Engineer: The target is a PemK/MazF family toxin of a type II toxin-antitoxin system, from a Bacillota bacterium.

Target sequence: MKGKKMMKINKGSIYYTNMVQNEKNSTPVLVIQNNIGNEINSTTIITPIIEKEYKGKRKITHIELESLKNIRPNSIVCLEQIRTINKSELHGFVCMLKEREIRKIDKAIKISLGLN

Starting minibinder: DYEKALRELKDEMRRANGELFRRLKAVGGDEAAARAIVAEFKRDMLRFIQSKFSPEDTRDHAELADESFDFSLDSHLAAVAQ

Modelled complex:
């Protein structure tokens, strides 16, 4: 008898998805939705990880983290592009952020959204 | 050098995960085929890692690759079950 499969998604984890941008290549994304939502909902909330091309002013929404070296040099979390996707569009687990990195992201999200 | 091998591995993992996703979609609900495809990707990635790293370093990289591909299988099976 085939049991139900429950995909476990954790806040602070990085996965690949093909459904965020150009879709020719997998795009790394960071899960920012809380784990209660990740357990209950069919969707989760992500933000892309991109390679920093521009050497101009640092944006408050471009977050550098040590764990991003598991992806590519010069990778940043890009908080301008937060979106909801179906959990079924996530594949290819990359890594889990450290707790201090998750706190840094949470703080940056609060600032980006004008929250205290 | 080691840093070059790491970059090559990360590039190959990104490519492989994208291709695995497409191949899993193509077999739909055929779970046996999906599991066979994942096993194929694991074997191929292990061979790639062995070609780039010492035996000592191979274990950790292979475990992460297996975890990544297993997640893709789990995601696929959950999607076809709904």
């Amino acid at each position: 008898m085939k049991g139900k499969k429950m995909m476990k998604i954790n806040k602070g984890s990085i996965y690949y998805t093909n459904m965020v941008q150009n879709e020719k290549n997998s795009t790394p994304v960071l899960v920012i939705q809380n784990n209660i939502g990740n357990e209950i909902n069919s969707t989760t909330i992500i933000t892309p990880i991109i390679e920093k091309e521009y050497k101009g002013k640092r944006k408050i929404t471009h977050i550098e983290l040590e764990s991003l070296k598991n992806i590519r040099p010069n990778s940043i979390v890009c908080l301008e592009q937060i979106r909801t996707i179906n959990k079924s569009e996530l594949h290819g687990f990359v890594c889990m952020l450290k707790e201090r990195e998750i706190r840094k992201i949470d703080k940056a999200i609060k600032i980006s959204l004008g929250l205290n | 050098d080691y840093e070059k091998a790491l970059r090559e591995l990360k590039d190959e993992m990104r490519r492989a995960n994208g291709e695995l996703f497409r191949r899993l979609k193509a077999v739909g609900g055929d779970e046996a085929a999906a599991r066979a495809i994942v096993a194929e990707f694991k074997r191929d990635m292990l061979r790639f890692i062995q070609s780039k790293f010492s035996p000592e370093d191979t274990r950790d990289h292979a475990e992460l690759a297996d975890e990544s591909f297993d997640f893709s299988l789990d995601s696929h099976l959950a999607a076809v079950a709904q």

Analyst: All structures and binding effects here are computed, not measured.

Engineer: Is the binder with Leu6Gln/Lys10Trp predicted to outperform the starting design?

Analyst: Yes, by a wide margin, and it becomes the parent. In the first helix, Trp10 gives up lysine's hydrogen bond to the target's Lys69 backbone and lies against Pro28, Ile71 and Arg72, a surface that plausibly suits a broad ring. Gln6 adds a bond to the target's Asn70 backbone and touches Pro73, where leucine had no steady contact. Either replacement could drive the gain.

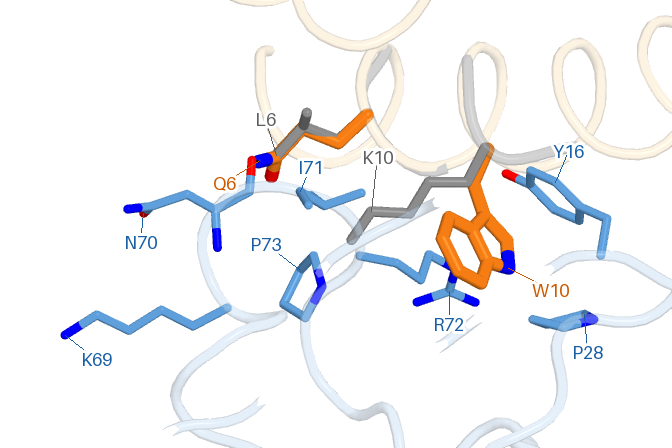
Lys10Trp and Leu6Gln near target Pro28, Asn70, Ile71, Arg72 and Pro73, with old side chains gray (overlaid on the new pose), new ones orange and target residues blue. Only one of the repeated predictions is pictured each time, with dashes for its possible hydrogen bonds; the text counts only contacts that most of the models share.

Engineer: Up, down or flat: predicted binding after Trp10Tyr/Arg22Gln/Asp74Ser/Ser75Asn?

Analyst: Down. The smaller Tyr10 loses target Pro28, and Gln22 drops arginine's bonds to the target's Glu23 and Lys24 backbone. These losses may outweigh Asn75's new bonds to the backbone of target Lys87 and Leu90.

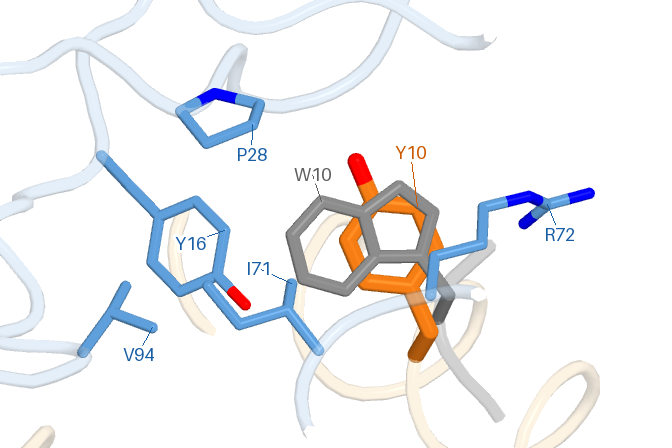
Trp10Tyr near target Pro28, Ile71 and Arg72.

Engineer: Is Phe71Leu/Ser75Tyr likely to strengthen binding?

Analyst: No, it probably weakens it greatly. Phe71, in the third helix, nestles among the target's Met7, Tyr15, His91, Gly92 and Phe93, whereas leucine reaches only Phe93. Tyr75 adds a hydrogen bond to target Tyr15, apparently too little to compensate.

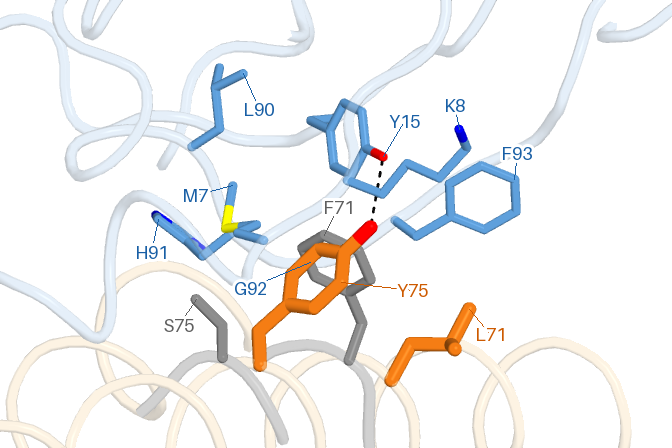
Phe71Leu and Ser75Tyr near target Met7, Tyr15, His91 and Phe93.

Engineer: Does Arg7Lys/Leu64His/Phe71Tyr/Ser72Phe leave predicted affinity intact?

Analyst: No, it drops. Tyr71 loses target His91 and Gly92, and Phe72 gains packing there but cannot make serine's hydrogen bond to the Gly92 backbone. Lys7 behaves like arginine, and His64 gains a bond to target Val94. Two enlarged neighbours may fit this stretch poorly.

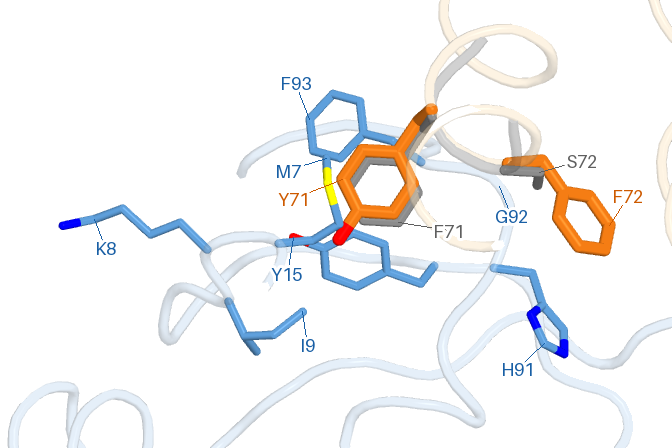
Phe71Tyr and Ser72Phe near target Tyr15, His91, Gly92 and Phe93.

Engineer: How does Trp10Phe/Asn17Tyr/Gly18Arg/His61Ala affect modelled binding: up, down or flat?

Analyst: Sharply down. No reliable bound arrangement emerges, so contacts cannot explain the result. In the parent, Asn17 rests on target Tyr16 and Gly18 lies beside the loop around Ser26, so crowding is one possibility.

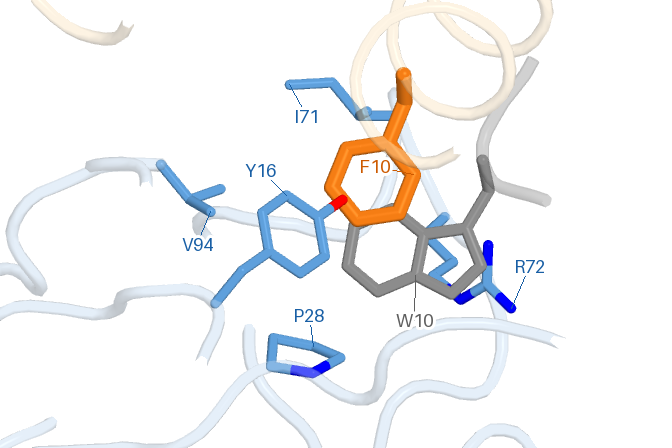
Trp10Phe with target Tyr16, Pro28, Ile71 and Arg72.

Engineer: Is the Arg14Phe/Gln82Met variant predicted to bind more strongly?

Analyst: No, far more weakly. Arg14, in the first helix, lies along target Tyr16, Asn25 and Pro28 and hydrogen-bonds with Ser26. Phenylalanine still packs there but loses the bonds, which suggests that packing alone is insufficient. At the binder's tail, Met82 also loosens contact with target Lys4.

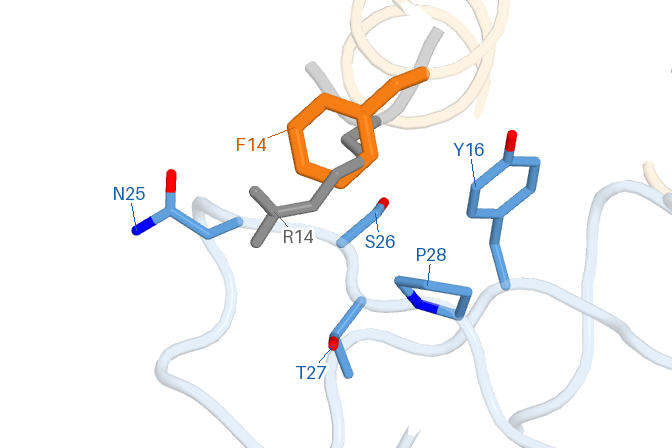
Arg14Phe near target Tyr16, Ser26, Thr27 and Pro28.

Engineer: Should Gln6Asn/Arg22Lys outperform the parent at binding?

Analyst: No, it is predicted to underperform. The shorter Asn6 has no steady hold on target Asn70 or Pro73, and Lys22 loses arginine's bonds to the target's Glu23 and Lys24 backbone. Even conservative replacements can change reach and bonding geometry.

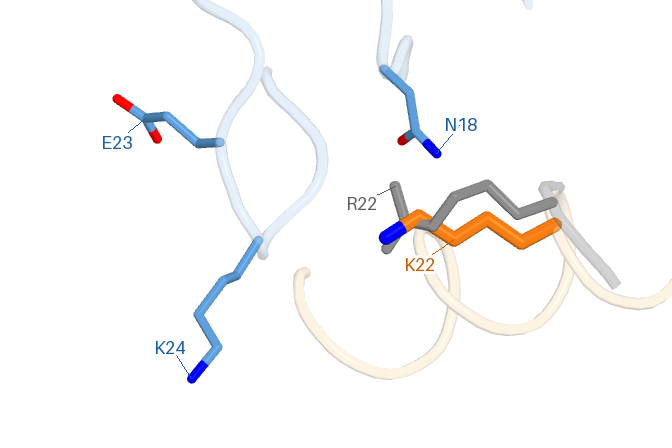
Arg22Lys near target Asn18, Glu23 and Lys24.

Engineer: After Gly18Thr/Ser72Asn, is predicted binding up, down or flat?

Analyst: Far down. Thr18 gains hydrogen bonds to target Ser26, but the binder's Arg14 loses its backbone-to-backbone bond with that residue. Asn72 bonds to target His91 instead of Gly92. Larger side chains may be displacing a close fit.

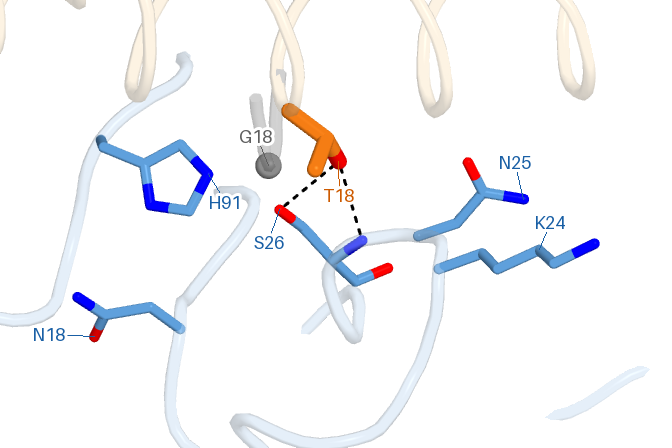
Gly18Thr near target Asn25 and Ser26.

Engineer: Is Gln6Asn/Glu19Trp likely to improve binding?

Analyst: No, it probably weakens it. This time Asn6 keeps the bond to target Asn70, but again misses Pro73. Trp19 settles against target Lys24, which glutamate only grazed. The shared Gln6Asn is a suspect in both setbacks, though it never appears alone.

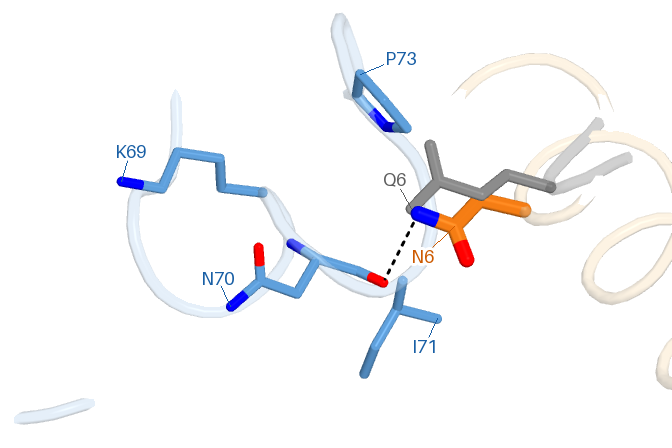
Gln6Asn near target Asn70 and Pro73.

Engineer: Does expected affinity survive Arg14Gln/Phe21His/Glu67Phe/Gln82Asn?

Analyst: No, it falls steeply. Gln14 preserves the bonds with target Ser26 but loses Asn25 and Pro28, so arginine may be valuable for combining bonding and packing. His21 and Phe67 keep their predecessors' contacts with target His91 and Phe93, while Asn82 only skims Lys4. The blame cannot be assigned to one replacement.

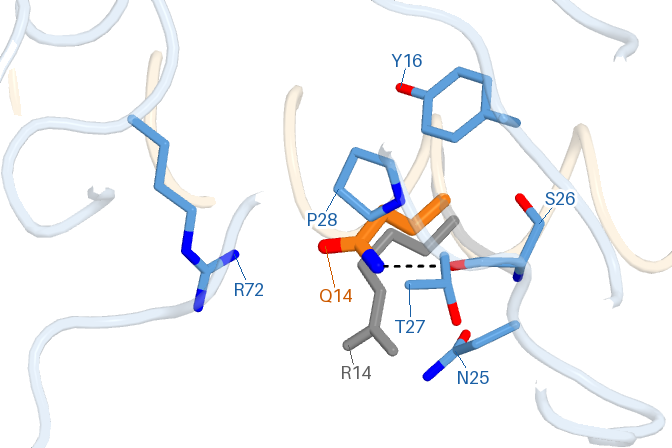
Arg14Gln near target Tyr16, Asn25, Ser26 and Pro28.

Engineer: Up, down or flat: what does Leu64Met/Ser75Gln do to computed binding?

Analyst: Up, and this becomes the parent. Gln75 keeps serine's contact with target Met7 and adds hydrogen bonds to the Lys87 and Leu90 backbone, a natural job for a long amide. Met64 moves from target Ile71 to Lys69 and Asn70. Both may contribute.

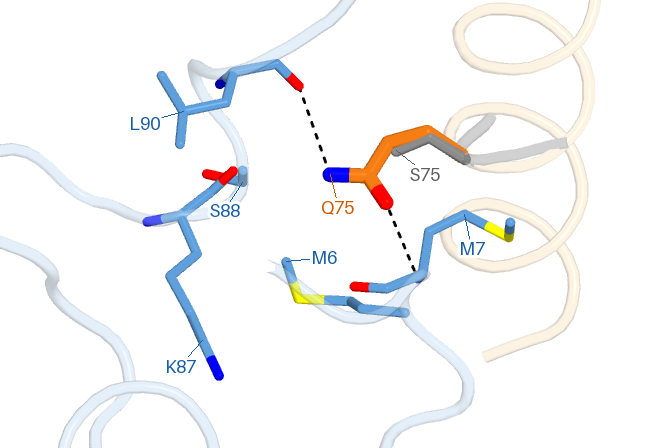
Ser75Gln near target Met7, Lys87 and Leu90.

Engineer: Is Glu3Asn/Ser68Thr predicted to bind more tightly?

Analyst: No, it appears comparable. Thr68 keeps the bond to the target's Phe93 backbone, loses the one to Gly92 and gains packing on Tyr16. Asn3 lets go of target Pro73. These changes may be minor or may cancel.

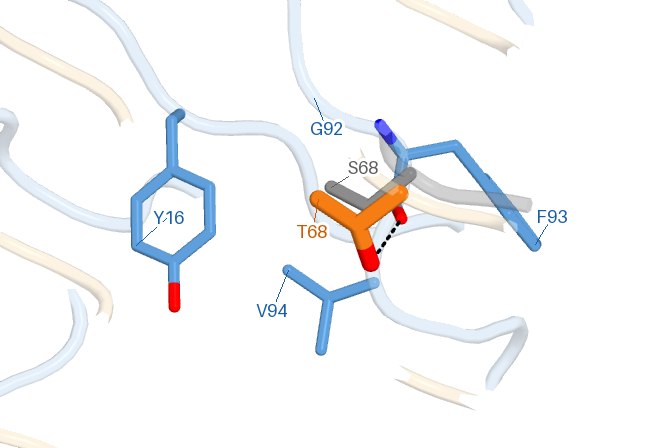
Ser68Thr near target Tyr16, Gly92 and Phe93.

Engineer: Is Glu3Lys/Gln6Leu/His61Leu/Gln75Arg expected to outperform the parent?

Analyst: No, they perform alike, and the parent stays. Arg75 keeps glutamine's backbone bonds, adds one to target Met7 and touches Ile9. That may offset the losses: Leu6 forms no hydrogen bonds, Lys3 leaves target Pro73, and Leu61 leaves target Lys69.

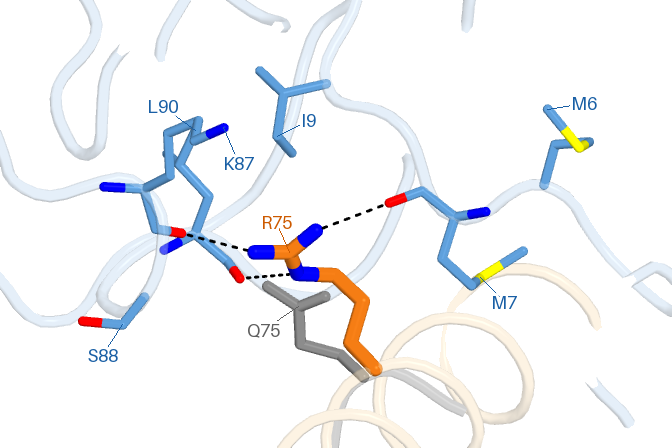
Gln75Arg near target Met7, Ile9, Lys87 and Leu90.

Engineer: Predicted binding after Glu3Phe/Gln6Tyr/Asp74Trp/Gln82Lys: up, down or flat?

Analyst: Down. Tyr6 rests on target Asn70 but loses glutamine's bonds to the Leu68 and Lys69 backbone. Phe3 and Trp74 merely retain contacts with target Pro73 and Met7, and Lys82 has no steady partner. The added rings seem to buy little.

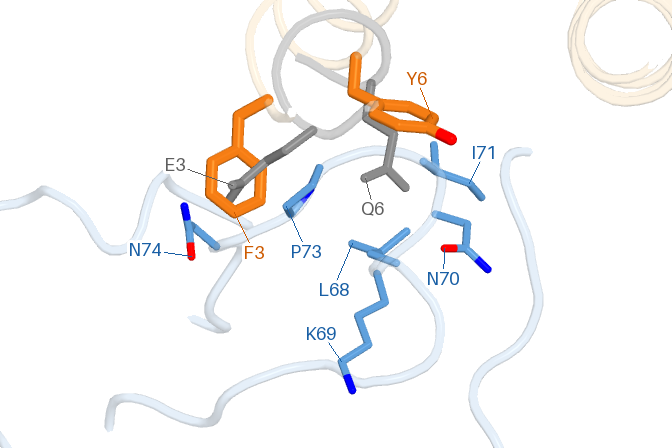
Gln6Tyr and Glu3Phe near target Leu68, Lys69, Asn70 and Pro73.

Engineer: Is Trp10Phe/Arg14Ser/Arg22Asp/Ser72Gln likely to strengthen binding?

Analyst: No, it probably weakens it severely, and the binder shifts on the target. Phe10 keeps most of tryptophan's partners, but Ser14 loses target Asn25, Pro28 and the bonds to the Ser26 backbone. Asp22 leaves target Lys24, and Gln72 loses the bond to target Gly92. Several supports disappear together.

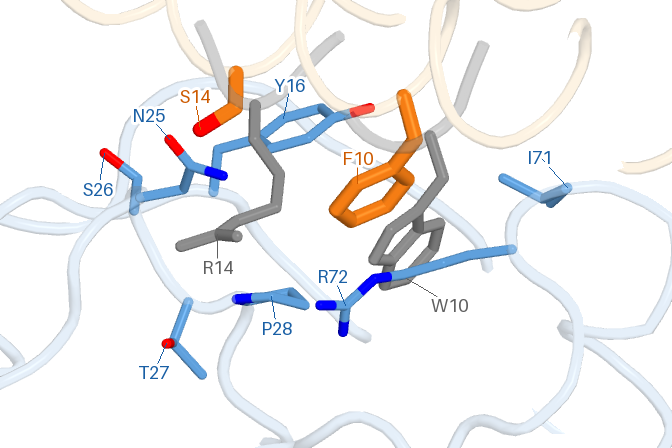
Trp10Phe and Arg14Ser near target Tyr16, Ser26, Pro28 and Ile71.

Engineer: Does Asn17His/Phe21Val/Met64Ile/Phe71Ala leave modelled affinity intact?

Analyst: No, it drops heavily. Ala71, like leucine earlier, reaches only target Phe93, again suggesting that this site needs a large ring. Val21 also loses target Asn18, while His17 adds contact with target Gly92 and Ile64 returns to target Ile71.

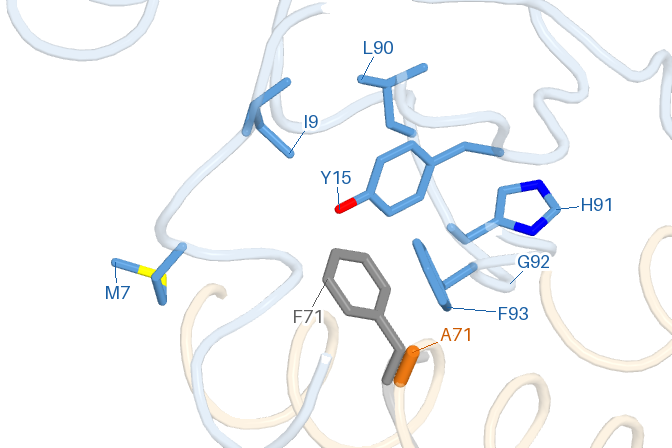
Phe71Ala near target Met7, Tyr15, His91 and Phe93.

Engineer: Which way does Arg7Tyr/Met13Lys/Asp60Arg/Asp74Glu move predicted binding?

Analyst: Up, making it the parent. Tyr7, in the first helix, keeps the packing on target Arg72 and Pro73, adds a hydrogen bond to Asn74, and removes a positive charge beside Arg72. That is a plausible explanation, though not an isolated one. Lys13 and Glu74 change few contacts, and the gain comes despite Arg60 losing a salt bridge to target Lys69 and Gln6 losing its backbone bonds.

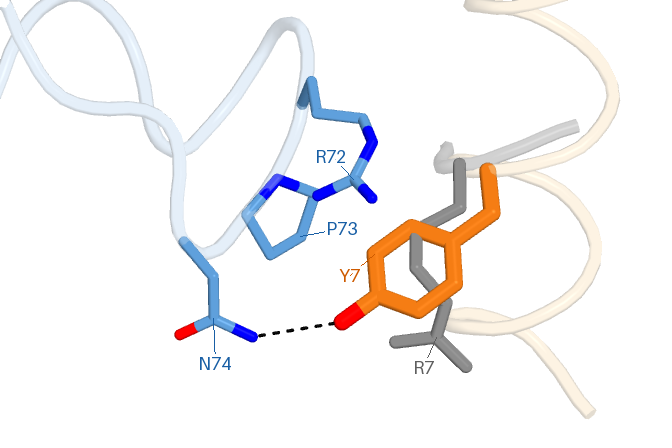
Arg7Tyr near target Arg72, Pro73 and Asn74.

Engineer: Is the Gly18Arg/Glu67Ile variant predicted to bind more strongly?

Analyst: No, it appears weaker. Arg18 gains contacts with target Asn18 and the loop from Glu23 to Ser26, and Ile67 still touches target Phe93. The contacts do not explain the decline, though a long side chain may be costly to accommodate in glycine's place.

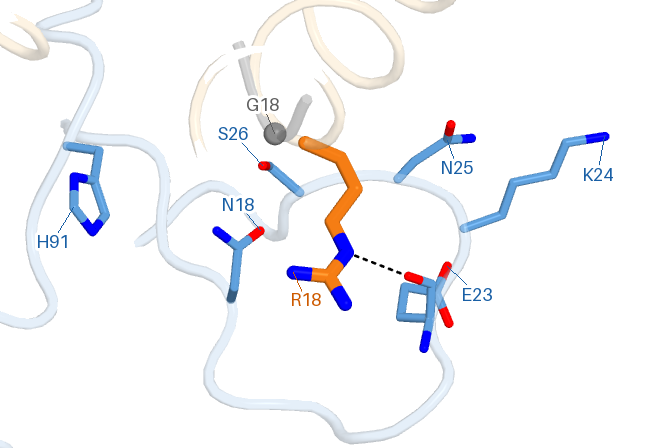
Gly18Arg near target Asn18, Glu23, Lys24, Asn25 and Ser26.

Engineer: Which design is best overall?

Analyst: The current parent, predicted to bind far better than the start. It carries Leu6Gln/Arg7Tyr/Lys10Trp/Met13Lys/Asp60Arg/Leu64Met/Asp74Glu/Ser75Gln.

Final sequence: DYEKAQYELWDEKRRANGELFRRLKAVGGDEAAARAIVAEFKRDMLRFIQSKFSPEDTRRHAEMADESFDFSLEQHLAAVAQ

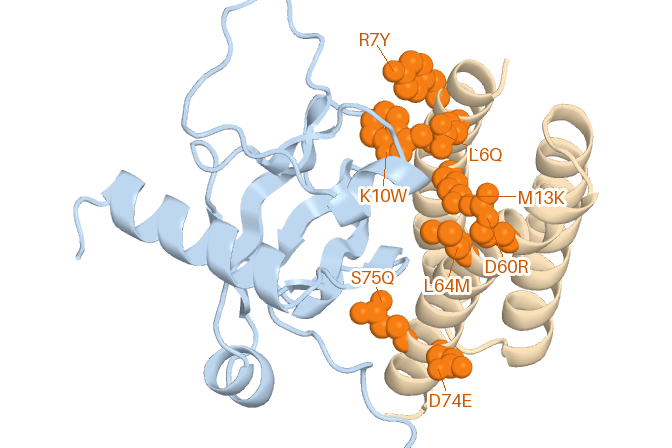
The final complex, with the target pale blue, the binder pale orange and side chains that differ from the start as orange spheres.

Engineer: What does this target want from a binder?

Analyst: Replacements come in groups, so each preference is an inference. On the first helix, the predictions favor tryptophan at position 10 against target Pro28, Ile71 and Arg72, and arginine at 14 for both packing and bonding around target Ser26. They also favor neutral, polar side chains near target Pro73: glutamine at 6 and tyrosine at 7.

On the third helix, they favor phenylalanine at 71 among target Met7, Tyr15 and Phe93, and small hydroxyl side chains at 68 and 72 to bond with the target's Gly92 and Phe93 backbone. Position 75 suits a long hydrogen-bond donor, glutamine or perhaps arginine, reaching the target's Leu90 backbone.

They disfavor shrinking Trp10 or Phe71, replacing Arg14 or Arg22, shortening Gln6 to asparagine, and enlarging Gly18 or Ser72, even when the larger residue adds contacts.